# Side-chain changes in a minibinder against a PilZ domain-containing protein

A tyrosine is the landmark of this site on the target, a PilZ domain-containing protein. It sits where a strand gives way to a helix, with a phenylalanine one turn further along. Every structure and every effect on binding below is computed, not measured.

Target sequence: MPIEQRWSERKPIEMDVALYYPPVGTIMGRTRDISLEGMFVRTHGAELPVEAELQVSFVSEGQTRTHEHRMPAYVVHGSDEGVGLMLRHVDYSDFYALRYMITAA

Starting binder, 83 residues: NKYRLALYYFPAKIGGKEVKVALFLPDQEEDNREVKRILREYGVPFRKLFVTFKSEEEYRRFLKEAGVTREKAIEELKRILNQ

A model of the two together, with the target as the first chain:
């Protein structure tokens, strides 16, 4: 892989995610779109202030087992539909899983 | 935090198509400053995030296999922005 990667903007990938936000607890949602820098998650009006810090988690399926990917993120925008999240820091394995999903779509 | 890459995420046009580019860079202050300077010179908005590795061995293997160096990152950045 070269030192530069190019890919499309946000992809309309819908998957279940969990948002772990200590003041509220666990919020279940479903992504509307995903990119390598963040995602938009449909929620049921959960109140998450802009700049709120949380953990976003999803599970990917391998051939022999599933793997949970939990990444720190923060809220950049909220609306009636849900919340926009930006990733701050990712472990390389989680980053690879995101990239794989986006490029396979 | 020793085994960490900076990942710069910015919009660009490649072959006439608007895309988002991710550029890997060793997470060194000098290199980050130069990348930011170039992006600002071209008026390109960007976001930075970190990619970490669990061990030095994994980190160095990735750098070698992917060819991640300051020189290559800056060379690629300028090439992309001059399209």
């Amino acid at each position: 892989m070269p030192i530069e990667q190019r890919w499309s903007e946000r992809k309309p990938i819908e998957m279940d995610v969990a948002l772990y936000y200590p003041p509220v607890g666990t919020i279940m949602g479903r992504t509307r779109d995903i990119s390598l820098e963040g995602m938009f998650v449909r929620t049921h009006g959960a109140e998450l202030p802009v700049e709120a810090e949380l953990q976003v988690s999803f599970v990917s399926e391998g051939q022999t087992r599933t793997h949970e990917h939990r990444m720190p993120a923060y809220v950049v925008h909220g609306s009636d539909e849900g919340v926009g999240l930006m990733l701050r820091h990712v472990d390389y394995s989680d980053f690879y899983a995101l990239r794989y999903m986006i490029t396979a779509a | 935090n020793k085994y960490r890459l900076a990942l710069y995420y910015f919009p660009a046009k490649i072959g006439g198509k608007e895309v988002k580019v991710a550029l890997f860079l060793p997470d060194q202050e000098e290199d980050n400053r130069e990348v930011k300077r170039i992006l600002r010179e071209y008026g390109v908005p960007f976001r930075k995030l970190f990619v970490t590795f669990k061990s030095e061995e994994e980190y160095r293997r990735f750098l070698k296999e992917a060819g991640v160096t300051r020189e290559k990152a800056i060379e690629e950045l300028k090439r992309i922005l001059n399209q």

At the start, the binder's third strand pairs with the target backbone at Arg88, Val90 and Tyr92, the landmark tyrosine. Its first two strands face target Trp7, Leu36, Glu37 and Phe95. Each trial changes the binder, beginning from the best design so far.

## Trial 1: Lys20Arg

Lys20, on the binder's second strand, forms a salt bridge with target Glu37. Versus the starting design, Lys20Arg is predicted to bind about equally well. Arginine keeps that bridge and adds one to target Glu9, with no evident benefit. Either positive side chain seems adequate, and lysine stays.

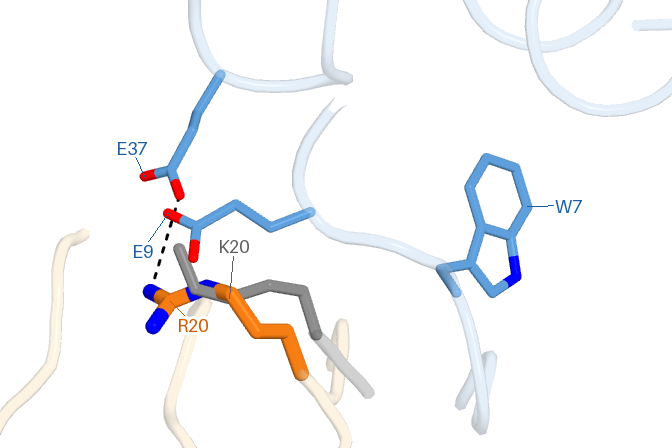
Lys20Arg, with the old side chain in gray, the new one in orange, and target Trp7, Glu9 and Glu37 in blue. In every panel, a dashed line is a polar contact in that particular model; the description keeps to bonds found in a majority of the models.

## Trial 2: Phe62Ala

Phe62, in the binder's second helix, rests against target Tyr92. Phe62Ala is expected to make the binder inferior to the best design so far. The variant has no reliable modelled placement, but a methyl group probably cannot replace the ring's contact with the tyrosine. Phenylalanine stays.

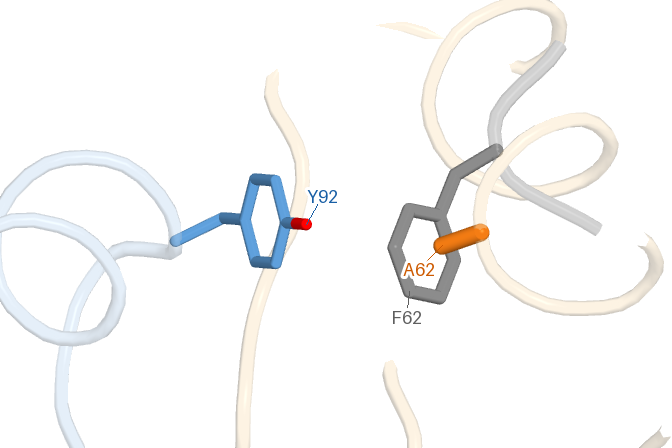
Phe62Ala beside target Tyr92.

## Trial 3: Ala22Phe+Phe24Thr

On the binder's second strand, Ala22 touches target Trp7 and Phe24 touches target Phe95. The predicted binding of Ala22Phe+Phe24Thr is far weaker than that of the best design so far, and both changes are dropped. No trustworthy complex emerges. Crowding at position 22, lost aromatic packing at 24, or both could be responsible.

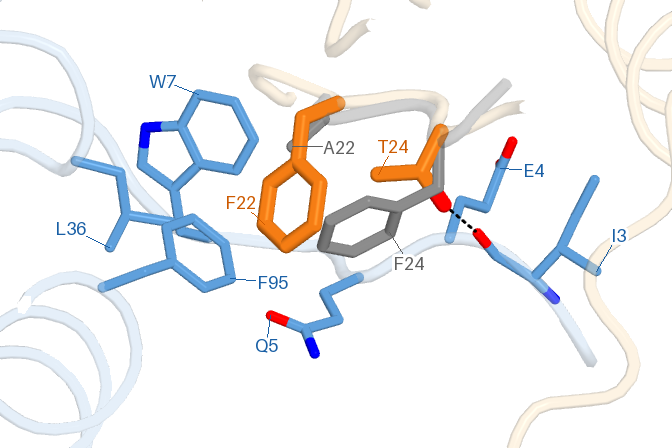
Ala22Phe+Phe24Thr among target residues including Trp7, Leu36 and Phe95.

## Trial 4: Tyr9Pro

Tyr9, on the binder's first strand, lies against target Trp7, Leu36 and Glu37 and hydrogen-bonds to the Leu36 backbone. With Tyr9Pro, the modelled interaction is undermined, so the change is discarded. The binding geometry is uncertain. Proline removes both the ring and the backbone NH, which plausibly harms packing and the strand itself.

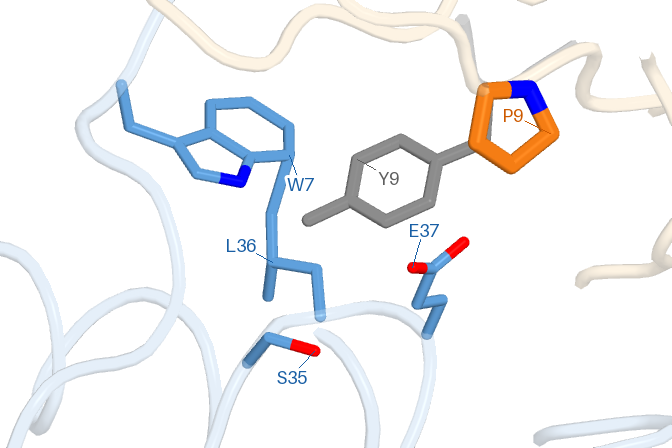
Tyr9Pro laid onto the earlier design's pose, with target Trp7, Ser35, Leu36 and Glu37.

## Trial 5: Phe50Val

Phe50, on the binder's third strand, pairs with the backbone of target Arg88 and Val90 and leans on His89. The prediction places Phe50Val above the best design so far, and it is carried forward.

Valine keeps the same contacts, and its beta-branched shape may steady the paired strand. Elsewhere, binder Lys20, Leu23 and Glu58 gain contacts with target Ser8, Pro2 and Tyr92, respectively. Binder Tyr9 and Ala22 leave target Trp7, and binder Phe24 leaves target Phe95.

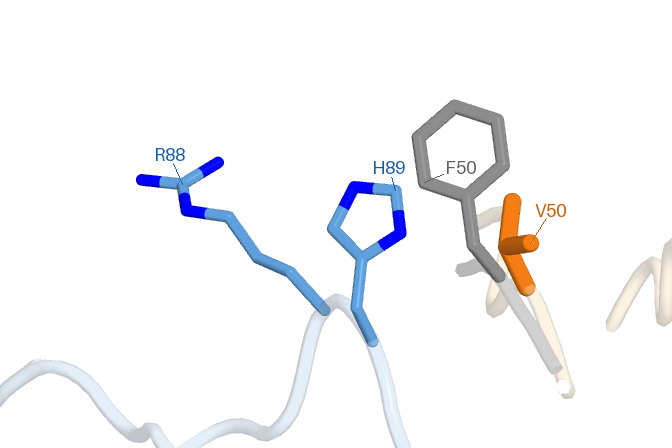
Phe50Val beside target Arg88 and His89.

## Trial 6: Tyr9Phe+Ala66Asp

Binder Tyr9 now touches target Ser8, Leu36 and Glu37, while Ala66, in the binder's second helix, has a backbone hydrogen bond with target Met1. After Tyr9Phe+Ala66Asp, predicted binding improves, and both changes are kept.

Phenylalanine still covers target Leu36 and Glu37, so the hydroxyl appears dispensable, and aspartate retains the backbone bond. Binder Leu23 and Phe24 lose contact with target Pro2 and Glu4. The contacts do not explain the gain, and neither change can be credited alone.

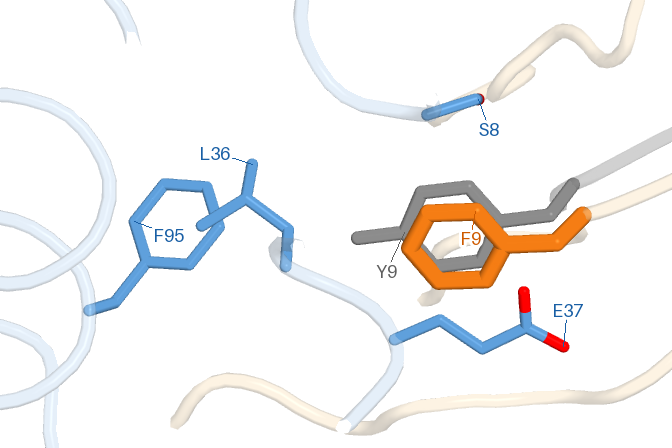
Tyr9Phe with target Ser8, Leu36, Glu37 and Phe95.

## Trial 7: Phe9Arg

Binder Phe9 sits against target Leu36 and Glu37. Versus the best design so far, Phe9Arg is predicted to bind worse. Arginine forms a salt bridge with target Glu37 and a hydrogen bond to Ser8, but gives up Leu36. The polar gains apparently do not repay the lost hydrophobic packing, and phenylalanine stays.

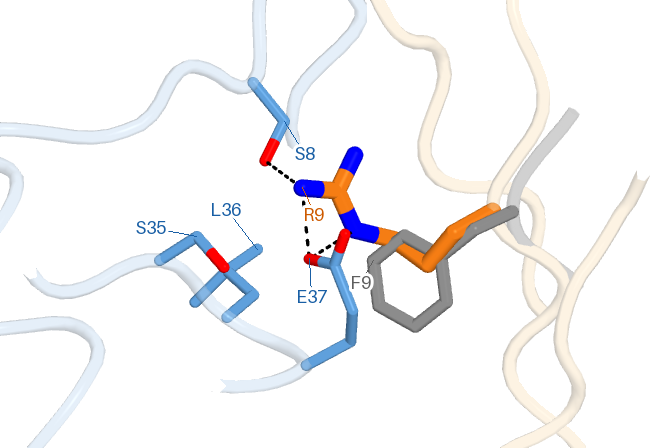
Phe9Arg with target Ser8, Ser35, Leu36 and Glu37.

## Trial 8: Thr52Ile

Thr52, on the binder's third strand, pairs with the backbone of target Val90 and Tyr92. Thr52Ile is expected to make the binder far inferior to the best design so far, and is set aside. There is no dependable complex to inspect. Both residues are beta-branched, so the extra bulk or missing hydroxyl is a likelier cause than strand preference.

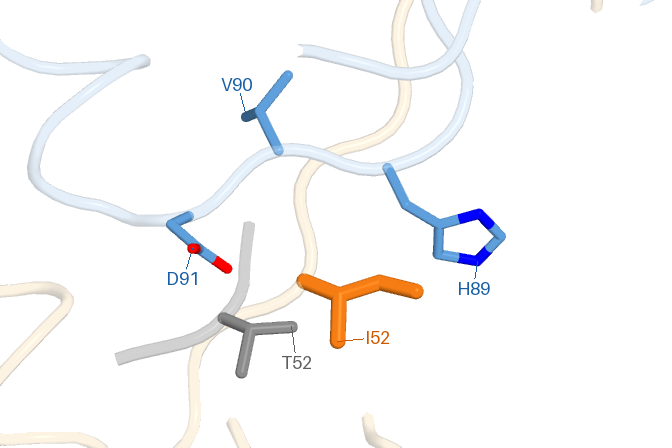
Thr52Ile laid onto the earlier design's pose, with target His89, Val90 and Asp91.

## Trial 9: Glu58Phe

Glu58, in the binder's second helix, lies against target Tyr92. For Glu58Phe, computed binding is far weaker than that of the best design so far, so glutamate stays. The variant cannot be placed with confidence. A rigid ring may not fit where binder Phe53 and Phe62 already flank the tyrosine.

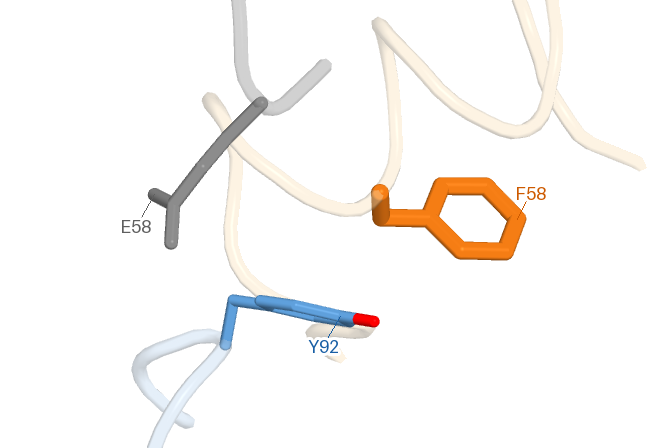
Glu58Phe laid onto the earlier design's pose, beside target Tyr92.

## Trial 10: Leu7Ile

Leu7, on the binder's first strand, touches target Trp7 and Phe95. With Leu7Ile, the modelled interaction is greatly reinforced, and the change is carried forward.

Isoleucine itself keeps only target Phe95. However, binder Val19 picks up target Trp7, binder Phe24 returns to target Phe95, and binder Asp66 gains a backbone hydrogen bond to target Arg6. Binder Lys72 lets go of target Pro2. Beta branching may settle the strand and help the surrounding surface fit.

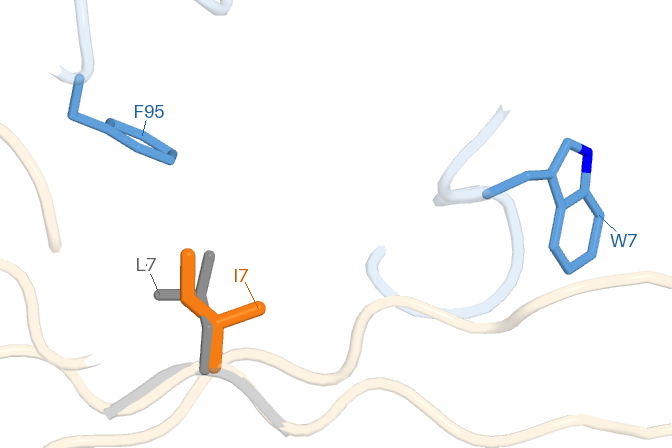
Leu7Ile with target Trp7 and Phe95.

## Trial 11: Leu23Ser

Leu23, on the binder's second strand, only grazes target Ile3. The prediction puts Leu23Ser about level with the best design so far. Serine makes no lasting contact with the target, which suggests that leucine contributes little to the interface. The change is not adopted.

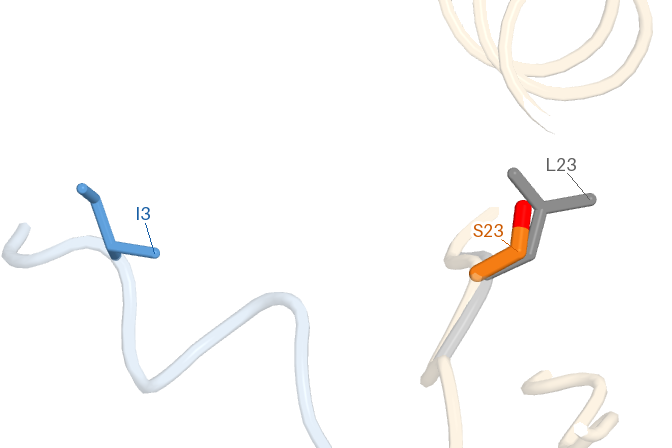
Leu23Ser near target Ile3.

## Trial 12: Val50Thr

Binder Val50 pairs with the backbone of target Arg88 and Val90 and touches His89. After Val50Thr, predicted binding remains comparable. Threonine preserves all these contacts and resembles valine in shape, so a compact, beta-branched residue seems to matter more here than hydrophobicity. Valine stays.

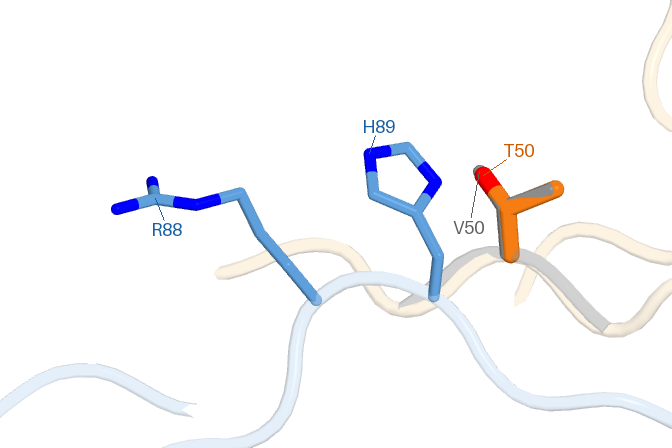
Val50Thr beside target Arg88 and His89.

## Trial 13: Ile7Asn

Binder Ile7 presses against target Phe95. Versus the best design so far, Ile7Asn is predicted to bind far worse, and is dropped. Asparagine hardly reaches the ring. Binder Thr52 gains contact with target His89, but binder Lys20 and Ala22 lose their backbone pairing with target Ser8 and Arg6. A polar amide probably suits neither this hydrophobic patch nor the strand.

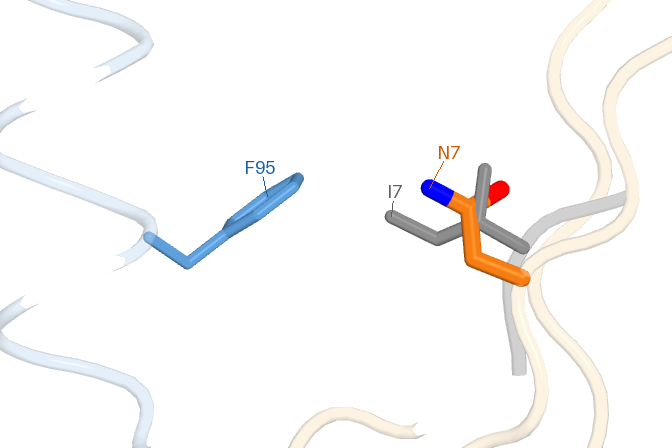
Ile7Asn near target Phe95.

## Trial 14: Glu76Asp

Glu76, in the binder's third helix, touches target Ile3. Glu76Asp is expected to leave the binder on par with the best design so far. Aspartate still reaches target Ile3, which binder Val21 now also contacts. Side-chain length seems to matter little between these two acids, and glutamate stays.

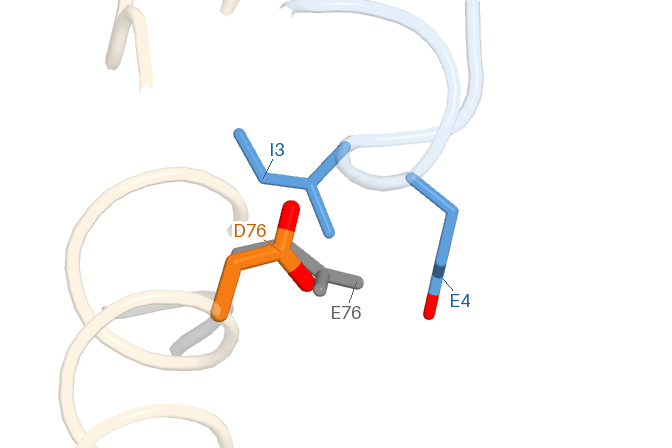
Glu76Asp with target Ile3 and Glu4.

## Trial 15: Thr52Arg+Asp66Asn

Binder Thr52 pairs with target Val90 and Tyr92. Binder Asp66 has a backbone hydrogen bond to target Arg6 and salt bridges with Arg6 and Arg99. Computed binding of Thr52Arg+Asp66Asn is weaker than that of the best design so far, and neither change is kept.

Arginine preserves the pairing at position 52, while asparagine loses the salt bridges and bonds through its backbone to target Met1. The binder's second strand also slips, with Ala22 pairing to target Glu4 instead of Arg6. Losing the negative charge is a plausible cause, though the bulk at 52 may contribute.

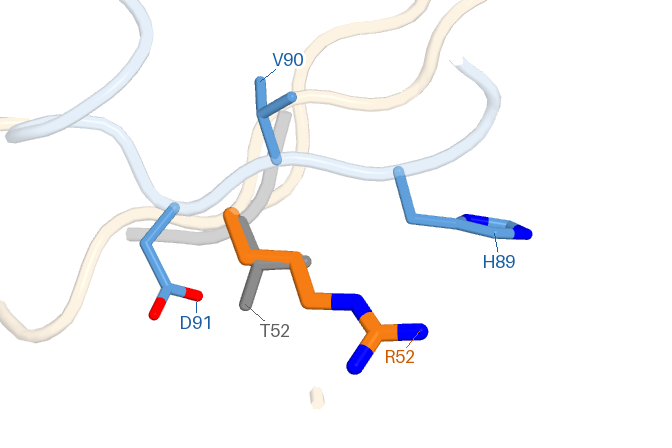
Thr52Arg with target His89, Val90 and Asp91.

## Trial 16: Lys20Leu+Asp66Pro

Binder Lys20 pairs with the backbone of target Ser8 and bridges to Glu37, while binder Asp66 engages target Arg6 and Arg99. With Lys20Leu+Asp66Pro, the modelled interaction is severely undermined, and the pair is discarded.

Leucine stays by target Ser8 but cannot form a salt bridge, and proline has no consistent target contact. The binder shifts, and its Val19, Ala22 and Phe24 lose contacts with target Trp7, Arg6 and Phe95. Either lost charge, or a helix distorted by proline, could be to blame.

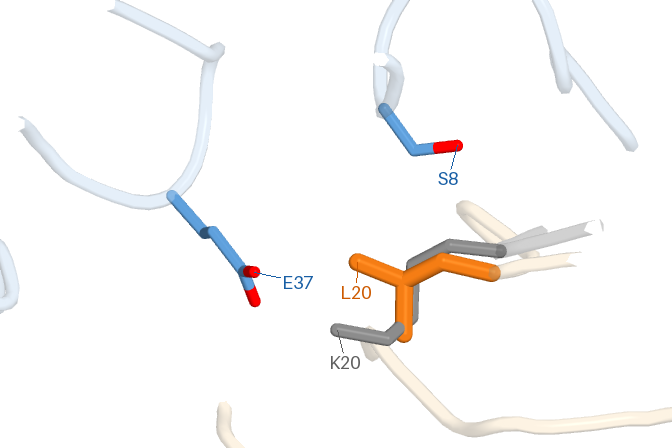
Lys20Leu with target Ser8 and Glu37.

## Trial 17: Leu49Val

Leu49, on the binder's third strand, nestles against target Leu87, Arg88, His89 and Val90. The prediction places Leu49Val far below the best design so far, so leucine stays. Valine reaches only target Leu87, and the binder's second strand loses its backbone pairing with target Arg6 and Ser8. Reach appears to matter more here than beta branching.

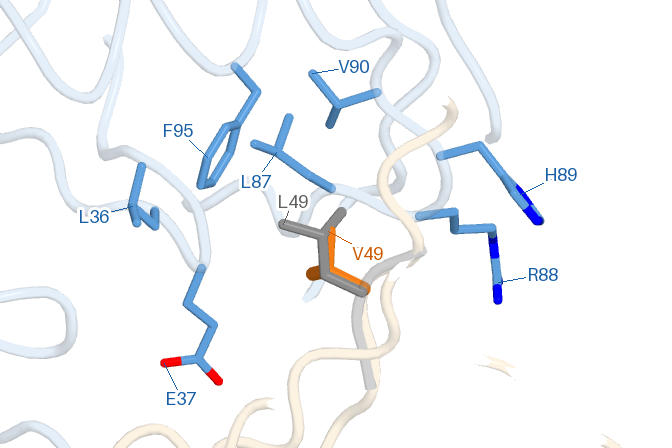
Leu49Val among target residues including Leu87, Arg88, His89 and Val90.

## Trial 18: Phe9Met

Binder Phe9 touches target Ser8, Leu36 and Glu37. After Phe9Met, predicted binding deteriorates, and phenylalanine is retained. Methionine keeps target Leu36 and Glu37 but loses Ser8, and binder Leu49 comes away from target His89. A flat, rigid ring probably fills this spot better than a flexible chain.

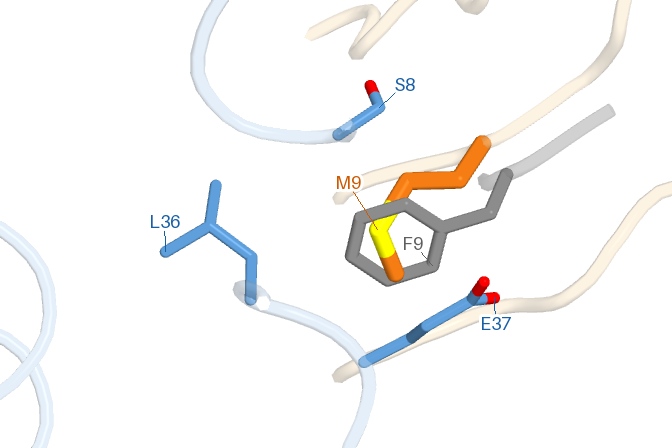
Phe9Met with target Ser8, Leu36 and Glu37.

## Leu7Ile+Tyr9Phe+Phe50Val+Ala66Asp

The best design overall is the variant from trial 10. It is predicted to bind far better than the start, with a confidently modelled interface.

Final sequence: NKYRLAIYFFPAKIGGKEVKVALFLPDQEEDNREVKRILREYGVPFRKLVVTFKSEEEYRRFLKEDGVTREKAIEELKRILNQ

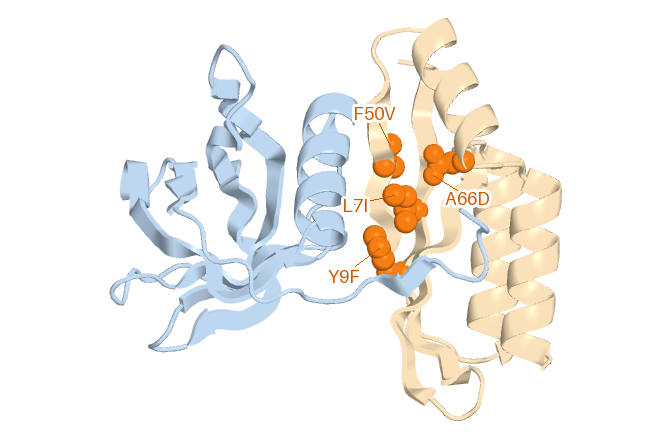
The whole final complex, with the target in pale blue, the binder in pale orange, and side chains that differ from the start as orange spheres.

## What this target wants from a binder

The predictions favor backbone pairing along two stretches: binder positions 50 and 52 with target Arg88, Val90 and Tyr92, and binder positions 20 and 22 with target Ser8 and Arg6. On the binder's third strand, they prefer leucine's reach at 49, valine or threonine at 50, and threonine at 52.

For packing, they favor isoleucine at binder position 7 against target Phe95 and an aromatic ring at 9 against target Leu36. Binder Val51, Phe53, Glu58 and Phe62 surround target Tyr92. The favored design also has a positive residue at 20 for target Glu37 and aspartate at 66 for target Arg6 and Arg99, although those charges are removed only in combined changes. Binder positions 23 and 76 tolerate the changes tried.

On the binder, the predictions argue against asparagine at 7, a non-aromatic residue at 9, shorter side chains at 49 or 62, and bulkier ones at 52 or 58. They also disfavor combining a large residue at 22 with a small one at 24.